# Fitting a nanobody to a recombinase surface

The site on this recombinase poses a problem of mixed chemistry. Its helices and loops place acidic and basic side chains beside greasy ones, with glycines leaving stretches of backbone exposed. A binder has to cover the nonpolar surface while replacing the water it strips from the polar groups. Every structure here, and every gain or loss in binding, is a computational estimate rather than a measurement.

Target sequence: MKRSPLKSRRDKPRRKAPERVQHNRTKPKAGAPPTARERQHIAEVGAMPCLVCGRPSTVHHVTASRHGGRITRTHKRVVPLCPVHHQIQHGPRESVEALNHGGFFDEYGIDLLAVADRLWAAFEARG

Starting nanobody: QVQLVESGGGLVQAGGSLRLSCTASGRTDNINAMAWFRQAPGKERDRVSAISLGNGRTWYHDSVKGRFTISRDNAKNTVYLQMNSLKPEDTAVYYCAAKDIARSRGANKYDYWGQGTQVTVSS

Computed backbone of the complex, before any changes:
């Protein structure tokens, strides 16, 4: 009795054409697609080393405010963090998703909102 | 490009108090956090307290909570560590450190360090 003849297709998901179709270039609130300038900024931030350990980064969108409230997510407020320091599934005790912004400061001494704002200001100053 | 100068260390009896100061000079506009570290002879350097220059959040090592208070005077680019109820085990060289946003590369948590100030607590 045979189990399954389809195990040979388990090793990769289907590669797709772009999954998103942008049918509205502007939205009035958070969650809009990034502009061309914002995409360039995100790409440059993603090429920077992790703020904590210096390993290759992913891009983390900062969602906390300086006064403890939640801010609206924007594509301008981004920081470079490796998967361990970014995502709870890779860093269940180390990541910003596990620690929140306050705990991240407690652990590493890094104010992520301040970093995000400075990185955008520096990018914007270069034109 | 940033210099940190500590002051306020000295000899004090157990139960006494000291206030450390750290003044930052140079290109300080990208400093987003400051901290105090201490190192006793034969031990590793440990973080004692930290303050965010963005939102003012403070952090304290458990061994000093309730006894030490970190604060900032933005106008003077100065951070203070008020140390109360001092114990002999607080004896160490205390270092001021600062984290620079512009140096987001690498693994170093703090980018600038003072030369340290000695605190000695006699029993």
């Amino acid at each position: 009795m045979k189990r399954s003849p389809l195990k040979s297709r388990r090793d990769k998901p289907r590669r797709k054409a772009p999954e998103r179709v942008q049918h509205n270039r502007t939205k009035p609130k958070a969650g809009a697609p990034p502009t061309a300038r914002e995409r360039q900024h995100i790409a440059e931030v993603g090429a920077m080393p992790c703020l904590v350990c210096g390993r290759p980064s992913t891009v983390h969108h900062v969602t906390a405010s300086r006064h403890g409230g939640r801010i609206t997510r924007t594509h301008k407020r981004v920081v470079p963090l490796c998967p361990v320091h970014h995502q709870i599934q890779h860093g269940p005790r180390e990541s910003v998703e596990a620690l929140n912004h306050g705990g991240f400061f407690d652990e590493y001494g890094i104010d992520l909102l301040a970093v995000a704002d400075r990185l955008w200001a520096a990018f914007e100053a270069r034109g | 490009q940033v210099q940190l100068v500590e002051s306020g260390g000295g000899l004090v009896q157990a139960g006494g108090s000291l206030r450390l100061s750290c003044t930052a000079s140079g290109r300080t506009d990208n400093i987003n956090a400051m901290a105090w570290f201490r190192q006793a002879p034969g031990k590793e350097r440990d973080r004692v307290s930290a303050i965010s220059l963005g939102n003012g959040r403070t952090w304290y090592h458990d061994s000093v909570k309730g006894r030490f208070t970190i604060s900032r005077d933005n106008a003077k680019n100065t951070v203070y560590l008020q140390m109360n109820s001092l114990k002999p085990e607080d004896t160490a060289v205390y270092y001021c450190a600062a984290k620079d946003i512009a140096r987001s590369r690498g693994a170093n948590k703090y980018d600038y360090w003072g030369q340290g100030t000695q605190v000695t607590v006699s029993s």

Residues are numbered sequentially along each chain, not by an antibody scheme.

In the starting model, the nanobody's CDR2 loop lies against target Phe105 and Asp106 and reaches Asp111. CDR1 touches target Phe105 and Arg118, while CDR3 runs from target Pro49 across Gly109 and Ile110 to the helix carrying Val115. This design is the first running best. All edits are to the nanobody.

## Arg57 to Asp, Ile101 to Phe

According to the prediction, this mutant binds far worse than the running best. It has no reliable pose, so only the old contacts can guide us. In CDR2, Arg57 forms a salt bridge with target Asp106, hydrogen-bonds to the Gly102 backbone and lies against Phe105. Aspartate would put like charges together, while phenylalanine in CDR3 may crowd the space Ile101 fills against target Ala114, Val115 and Arg118.

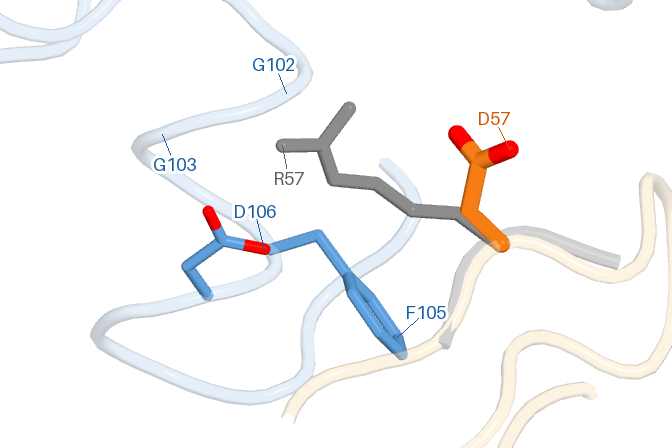
Arg57 to Asp, laid onto the earlier pose near target Gly102, Phe105 and Asp106, with the old side chain gray, the new one orange and target residues blue. Only one of the repeated predictions is pictured each time, with dashes for its possible hydrogen bonds; the discussion ignores those that don't recur across predictions.

## Arg57 to Tyr, Ile101 to Gln

With these two edits, predicted affinity falls sharply. Again the model cannot place the binder with confidence. Tyrosine cannot form a salt bridge with target Asp106, and glutamine brings a polar amide to the nonpolar patch around target Val115. Either could be costly.

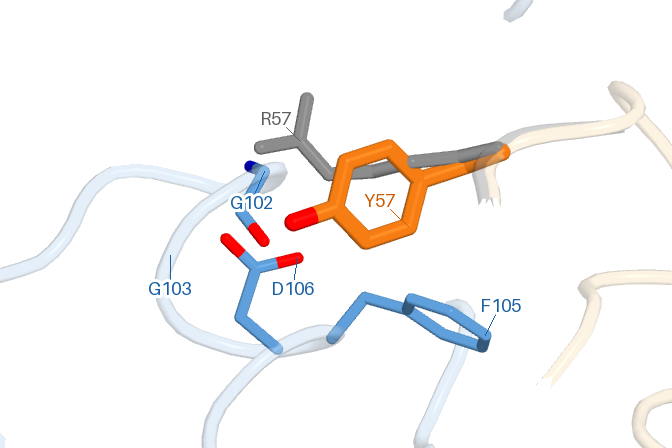
Arg57 to Tyr, overlaid on the earlier pose beside target Gly102, Phe105 and Asp106.

## Lys99 to Tyr, Ile101 to Leu

Relative to the running best, this CDR3 pair makes the modelled interaction much weaker. No dependable pose emerges. Lys99 had rested on target Gly109 and Ile110, where a rigid ring may fit less well than a flexible chain. Leucine keeps the greasiness of Ile101 but branches differently, so even this conservative edit cannot be assumed harmless.

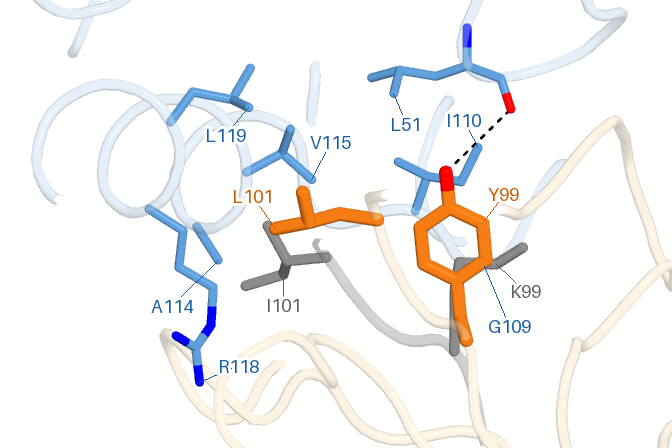
Ile101 to Leu and Lys99 to Tyr, with target Gly109, Ile110, Val115 and Arg118.

## Ser52 to Asn, Arg57 to Leu

With both CDR2 edits present, the binder's hold is expected to loosen greatly. Its placement becomes uncertain. Ser52 had nestled against target Phe105 and hydrogen-bonded to Asp111, and asparagine may be too large for that spot. Leucine can offer none of the polar contacts of Arg57.

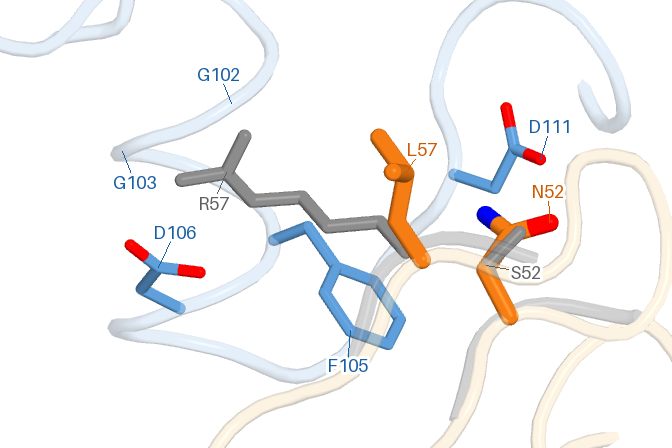
Arg57 to Leu and Ser52 to Asn, set on the earlier pose with target Phe105, Asp106 and Asp111.

## Asn55 to Ser, Lys109 to Asp

The prediction has this mutant binding better than the running best. In CDR2, Asn55 leaned on target Arg66, whereas Ser55 hydrogen-bonds to target Asp111 through both backbone and side chain. A short hydroxyl beside a backbone NH is well suited to holding a carboxylate, making this the likelier explanation. The binder's position 109, in CDR3, has no lasting contact either way, though its charge reversal could contribute. Both edits carry forward.

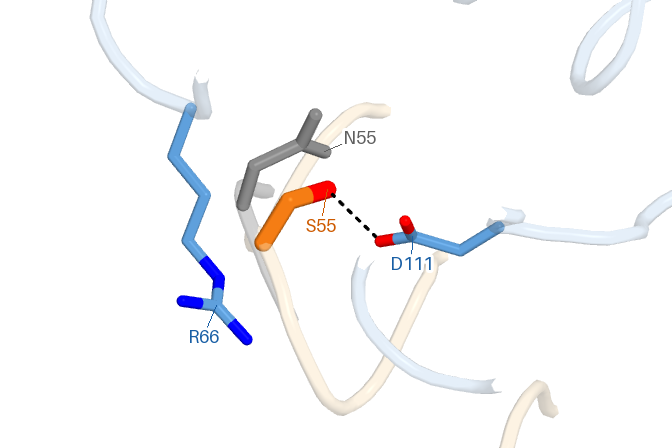
Asn55 to Ser, with target Arg66 and Asp111.

## Ile51 to Phe, Arg57 to Tyr

Computed affinity worsens greatly with this CDR2 pair. Position 51 only grazes target Phe105 before and after. Tyr57 lies against target His101, Gly102 and Phe105, but the Asp106 salt bridge and Gly102 hydrogen bond are gone. New hydrogen bonds from binder Asn30, Asn32 and Gly54 do not rescue the mutant, suggesting that arginine's polar contacts are hard to replace.

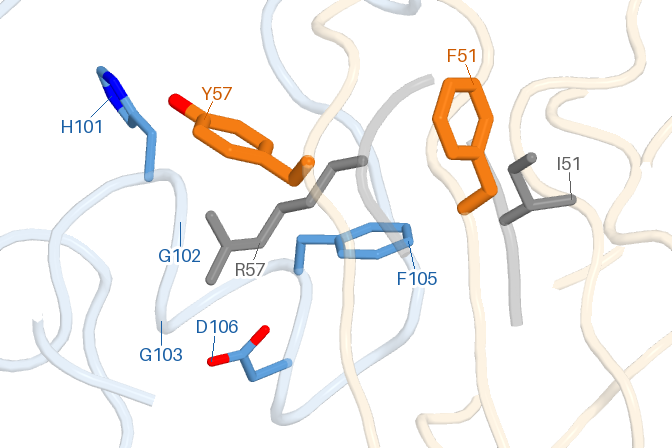
Arg57 to Tyr and Ile51 to Phe, with target His101, Gly102, Phe105 and Asp106.

## Ala33 to Ser, Asn108 to Gly

These edits make the predicted interaction stronger than in the running best. In CDR1, Ala33 had come to merely brush target Phe105 and Gly109. Ser33 sits against that ring and hydrogen-bonds to the Gly109 backbone, plausibly satisfying a polar group with little added bulk. Nearby, binder Asn30 bonds to target Arg118, and binder Asn32 meets target Asp111 and bonds to its backbone. The binder's position 108 makes no persistent contact, though glycine could alter how CDR3 bends. Both edits are kept.

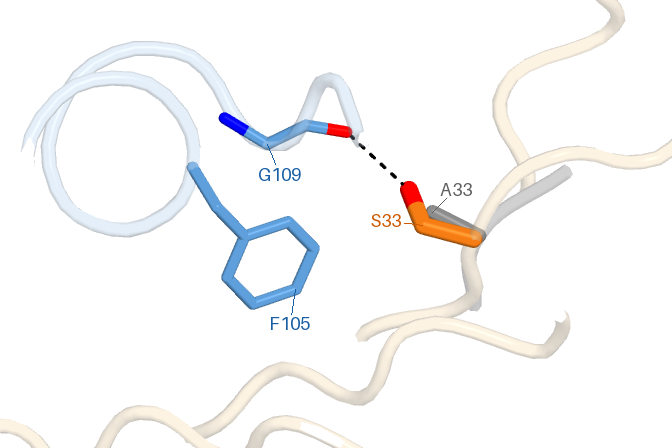
Ala33 to Ser, with target Phe105 and Gly109.

## Lys99 to Ile, Gly106 to Ser

Given these CDR3 edits, the modelled grip slackens greatly. The binder adopts a different pose, with Ile99 on target Arg118 instead of Gly109 and Ile110. Binder Gly106 had skimmed the target loop from Cys50 to Gly54, but Ser106 just reaches Arg118. Branching at 99 or lost flexibility at 106 might disfavor the original fit.

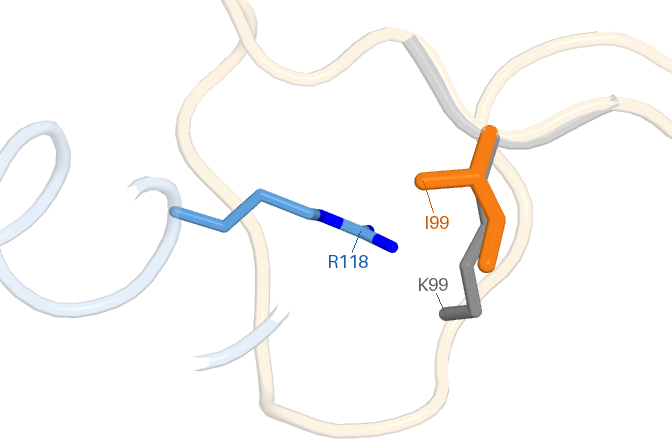
Lys99 to Ile near target Arg118, with the old binder laid onto the new pose.

## Arg57 to His, Tyr110 to Gly

This mutant is predicted to bind far less well than the running best. His57 still meets target Phe105 and hydrogen-bonds to Asp106, but loses the salt bridge and the contacts with Gly102. Histidine is shorter and mostly neutral, which suggests that reach and charge both count here. In CDR3, removing Tyr110 ends a faint contact with target Gly109 and may unsettle the loop. Binder Asn32 also stops resting on target Asp111.

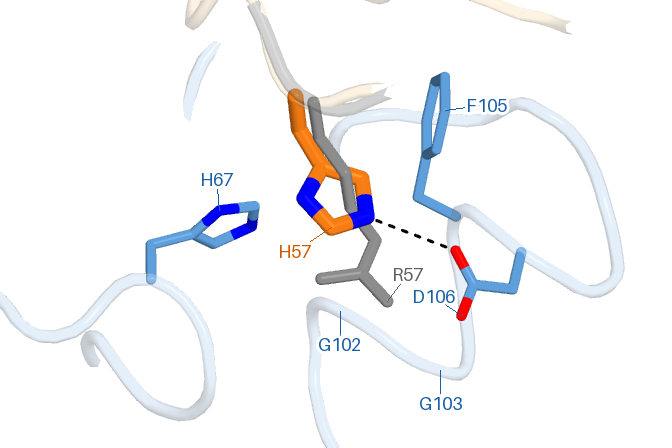
Arg57 to His, with target Gly102, Phe105 and Asp106.

## Ser33 to Ala, Ala50 to Val, Ser55 to Asn, Ala107 to Trp

Predicted affinity drops steeply with these four edits. No pose is trustworthy. The two reversions remove hydroxyls that bonded to the target's Gly109 backbone and Asp111. Valine adds bulk where Ala50, in CDR2, already touches target Phe105, and tryptophan adds much more where Ala107, in CDR3, brushes target Val52 and Cys53. The blame cannot be divided.

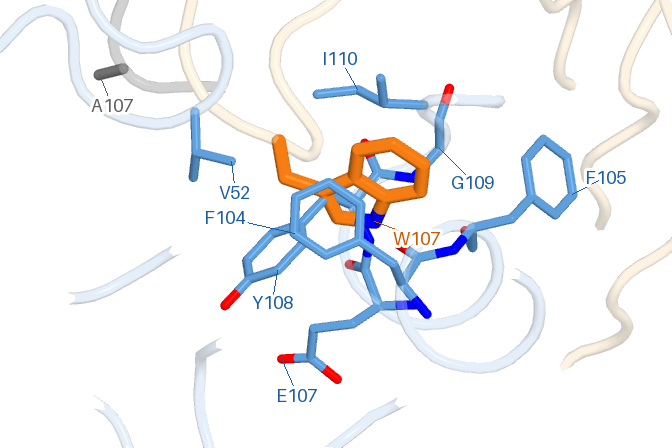
Ala107 to Trp, placed on the earlier pose among target Val52, Phe105 and Tyr108.

## Asn30 to Ser, Thr58 to Lys, Trp59 to Lys, Ile101 to Trp

Compared with the running best, this set leaves the computed interaction far weaker. The model finds no convincing arrangement. Serine may be too short to keep the bond from Asn30 to target Arg118, and tryptophan may overfill the place of Ile101 against Val115. The two CDR2 lysines bring positive charge near target Asp106, but that evidently does not compensate, and the ring of Trp59 that covered it is gone.

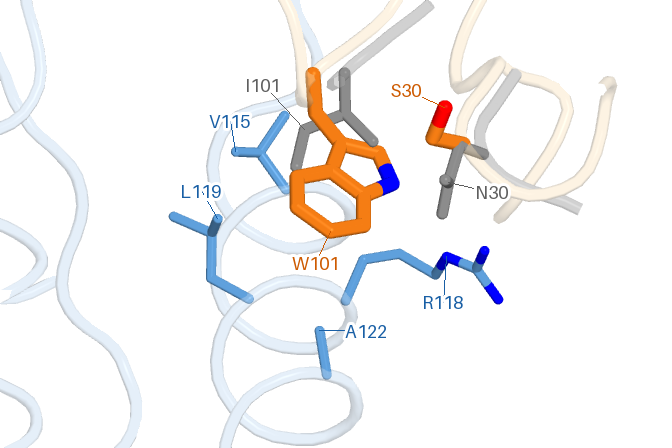
Ile101 to Trp and Asn30 to Ser, with target Val115, Arg118 and Leu119.

## Lys99 to Met, Ile101 to Tyr

Once these edits are in place, the hold is expected to be much looser. There is no credible pose to inspect. Methionine resembles lysine in shape but lacks its charged tip, which may matter near the backbone of target Gly109 and Ile110. Tyrosine, like the other rings tried at 101, may be too broad for the patch at target Val115 and Arg118.

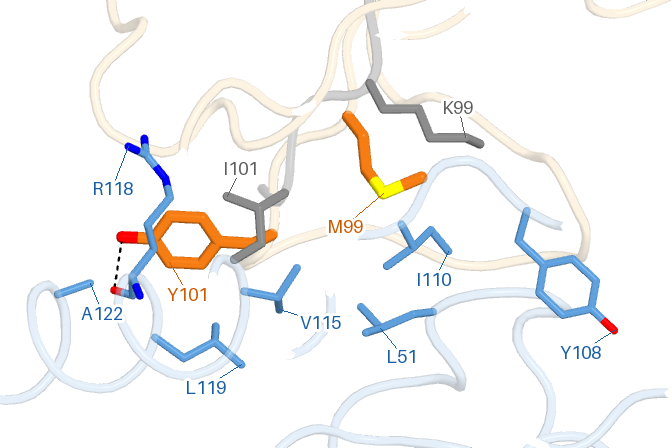
Ile101 to Tyr and Lys99 to Met, with target Ile110, Val115 and Arg118.

## Ser55 to Asn, Trp59 to Tyr

By the prediction, this mutant binds much more weakly than the running best. Tyr59 lies on target Asp106 as tryptophan did. Asn55, however, loses the hydrogen bonds serine made to target Asp111, and binder Asn32 loses its bond to that residue's backbone. This points toward position 55, though the smaller ring at 59 may share responsibility.

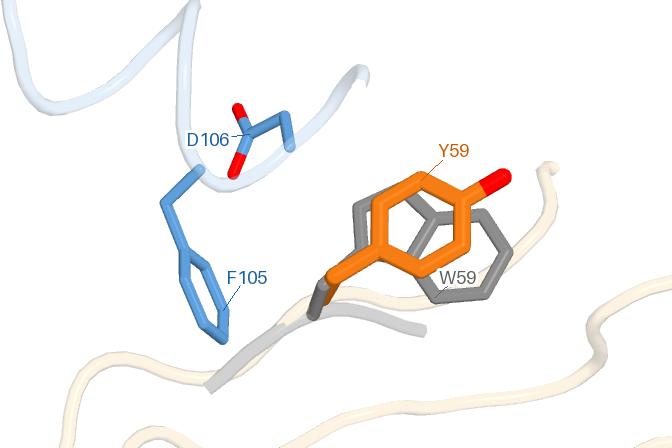
Trp59 to Tyr, with target Phe105 and Asp106.

## Asn32 to Asp, Ala50 to Tyr

Modelled affinity is greatly reduced by this pair. The binder's position is unresolved. In CDR1, Asn32 touched target Asp111 and bonded to its backbone, whereas aspartate has no side-chain donor and would face a like charge. Tyrosine probably cannot fit where little Ala50 meets target Phe105.

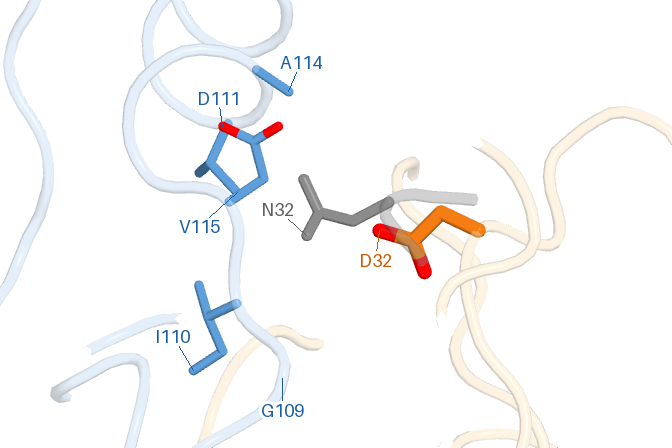
Asn32 to Asp, with target Asp111, Ala114 and Val115.

## Ser52 to Trp, Arg105 to His

Against the running best, these edits weaken the predicted interaction severely. The binder moves to another pose. Ser52 sat against target Phe105 and Asp111, but Trp52 lands on target Val52, Cys53 and Gly54, as though the original space cannot hold it. In CDR3, Arg105 rested on target Pro49, while histidine makes only glancing contacts, including target Glu44 and Met48.

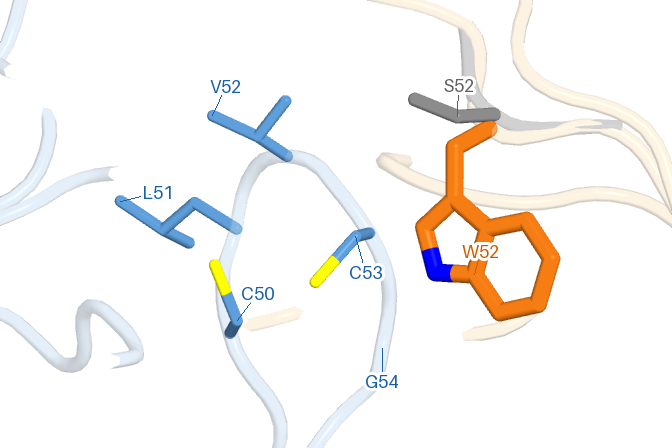
Ser52 to Trp near target Val52, Cys53 and Gly54, with the old binder laid onto the new pose.

## Asn30 to Asp, Ser52 to Gly, Thr58 to Asp, Ser104 to Thr

With all four edits, the binder's hold is predicted to tighten. Asp30 turns a hydrogen bond with target Arg118 into a salt bridge. In CDR3, Thr104 settles on target Pro49, where serine only grazed Cys50 and Leu51. Gly52 gives up a hydrogen bond to target Asp111, but the backbone of binder Leu53 gains one, perhaps because the loop can draw closer. Asp58, like threonine, scarcely meets the target. Binder Asp29 now rests on target Arg118, and binder Asn32 shifts its packing from target Asp111 to Val115. No single edit can claim the gain, and all four carry forward.

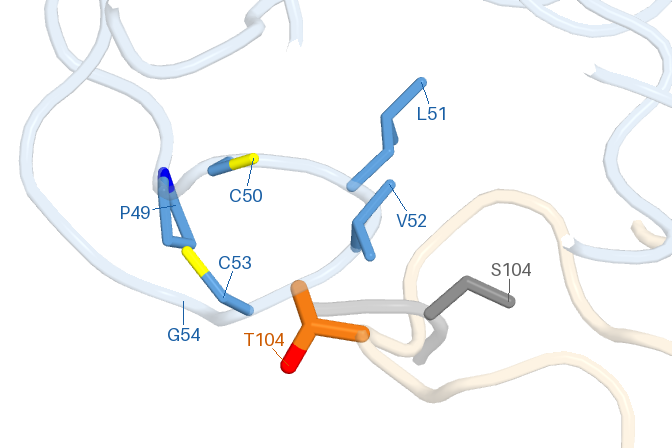
Ser104 to Thr, with target Pro49, Cys50 and Leu51.

## Asn32 to Lys, Ala107 to Ile

This mutant's predicted binding is far poorer than that of the running best. Lys32 loses the bond to the target's Asp111 backbone and lies against Ala114 and Arg118, putting two positive charges close together. Binder Asp29 also loses its contacts with that arginine. Ile107 keeps alanine's contact with target Tyr108 and adds Val52, and binder Ile101 reaches target Leu119, but the extra packing seems unable to offset the polar losses.

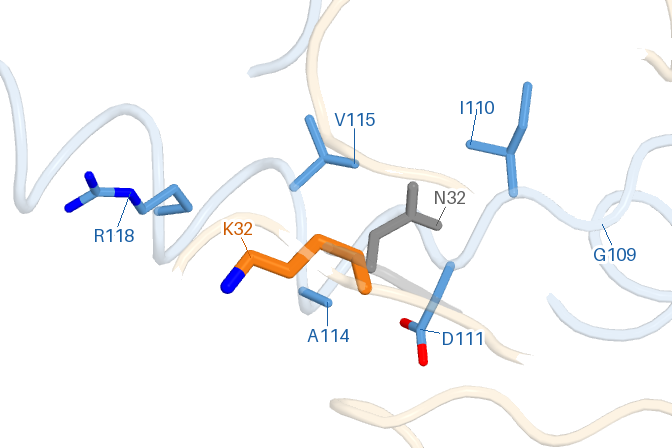
Asn32 to Lys, with target Asp111, Ala114 and Arg118.

## What this target wants

The best design overall combines Asp30, Ser33, Gly52, Ser55, Asp58, Thr104, Gly108 and Asp109. It is predicted to bind far better than the start, with a confidently modelled interface.

Final nanobody: QVQLVESGGGLVQAGGSLRLSCTASGRTDDINSMAWFRQAPGKERDRVSAIGLGSGRDWYHDSVKGRFTISRDNAKNTVYLQMNSLKPEDTAVYYCAAKDIARTRGAGDYDYWGQGTQVTVSS

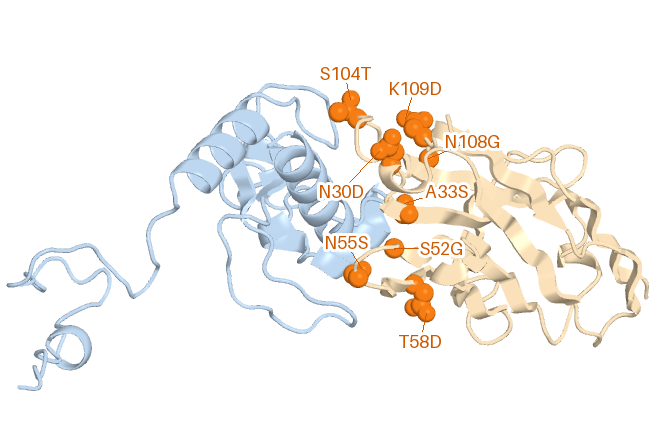
The whole final complex, with the target pale blue, the binder pale orange and side chains that differ from the start as orange spheres.

Because edits always came in groups, preferences at single positions are inferences. The predictions favor a long, positive arginine at binder position 57, spanning target Gly102, Phe105 and Asp106, supported by Trp59 and framework Arg47. Around target Asp111 they favor hydrogen-bond donors: the CDR2 backbone from 53 to 55, the Ser55 hydroxyl and a neutral Asn32. Target Phe105 suits small neighbors, namely binder Ser33, Ala50 and Gly52. Target Arg118 suits an acidic partner at binder position 30, with Asp29 alongside.

In CDR3, the predictions favor Lys99, which in the final model lies over target Gly109 and Ile110 and bonds to the Tyr108 backbone. Compact Ile101 fits target Val115 and Arg118, and Thr104 meets target Pro49. They argue against replacing binder Arg57, Lys99 or Ile101, adding bulk at 50 or 52, returning to asparagine at 55, or placing either charge at 32.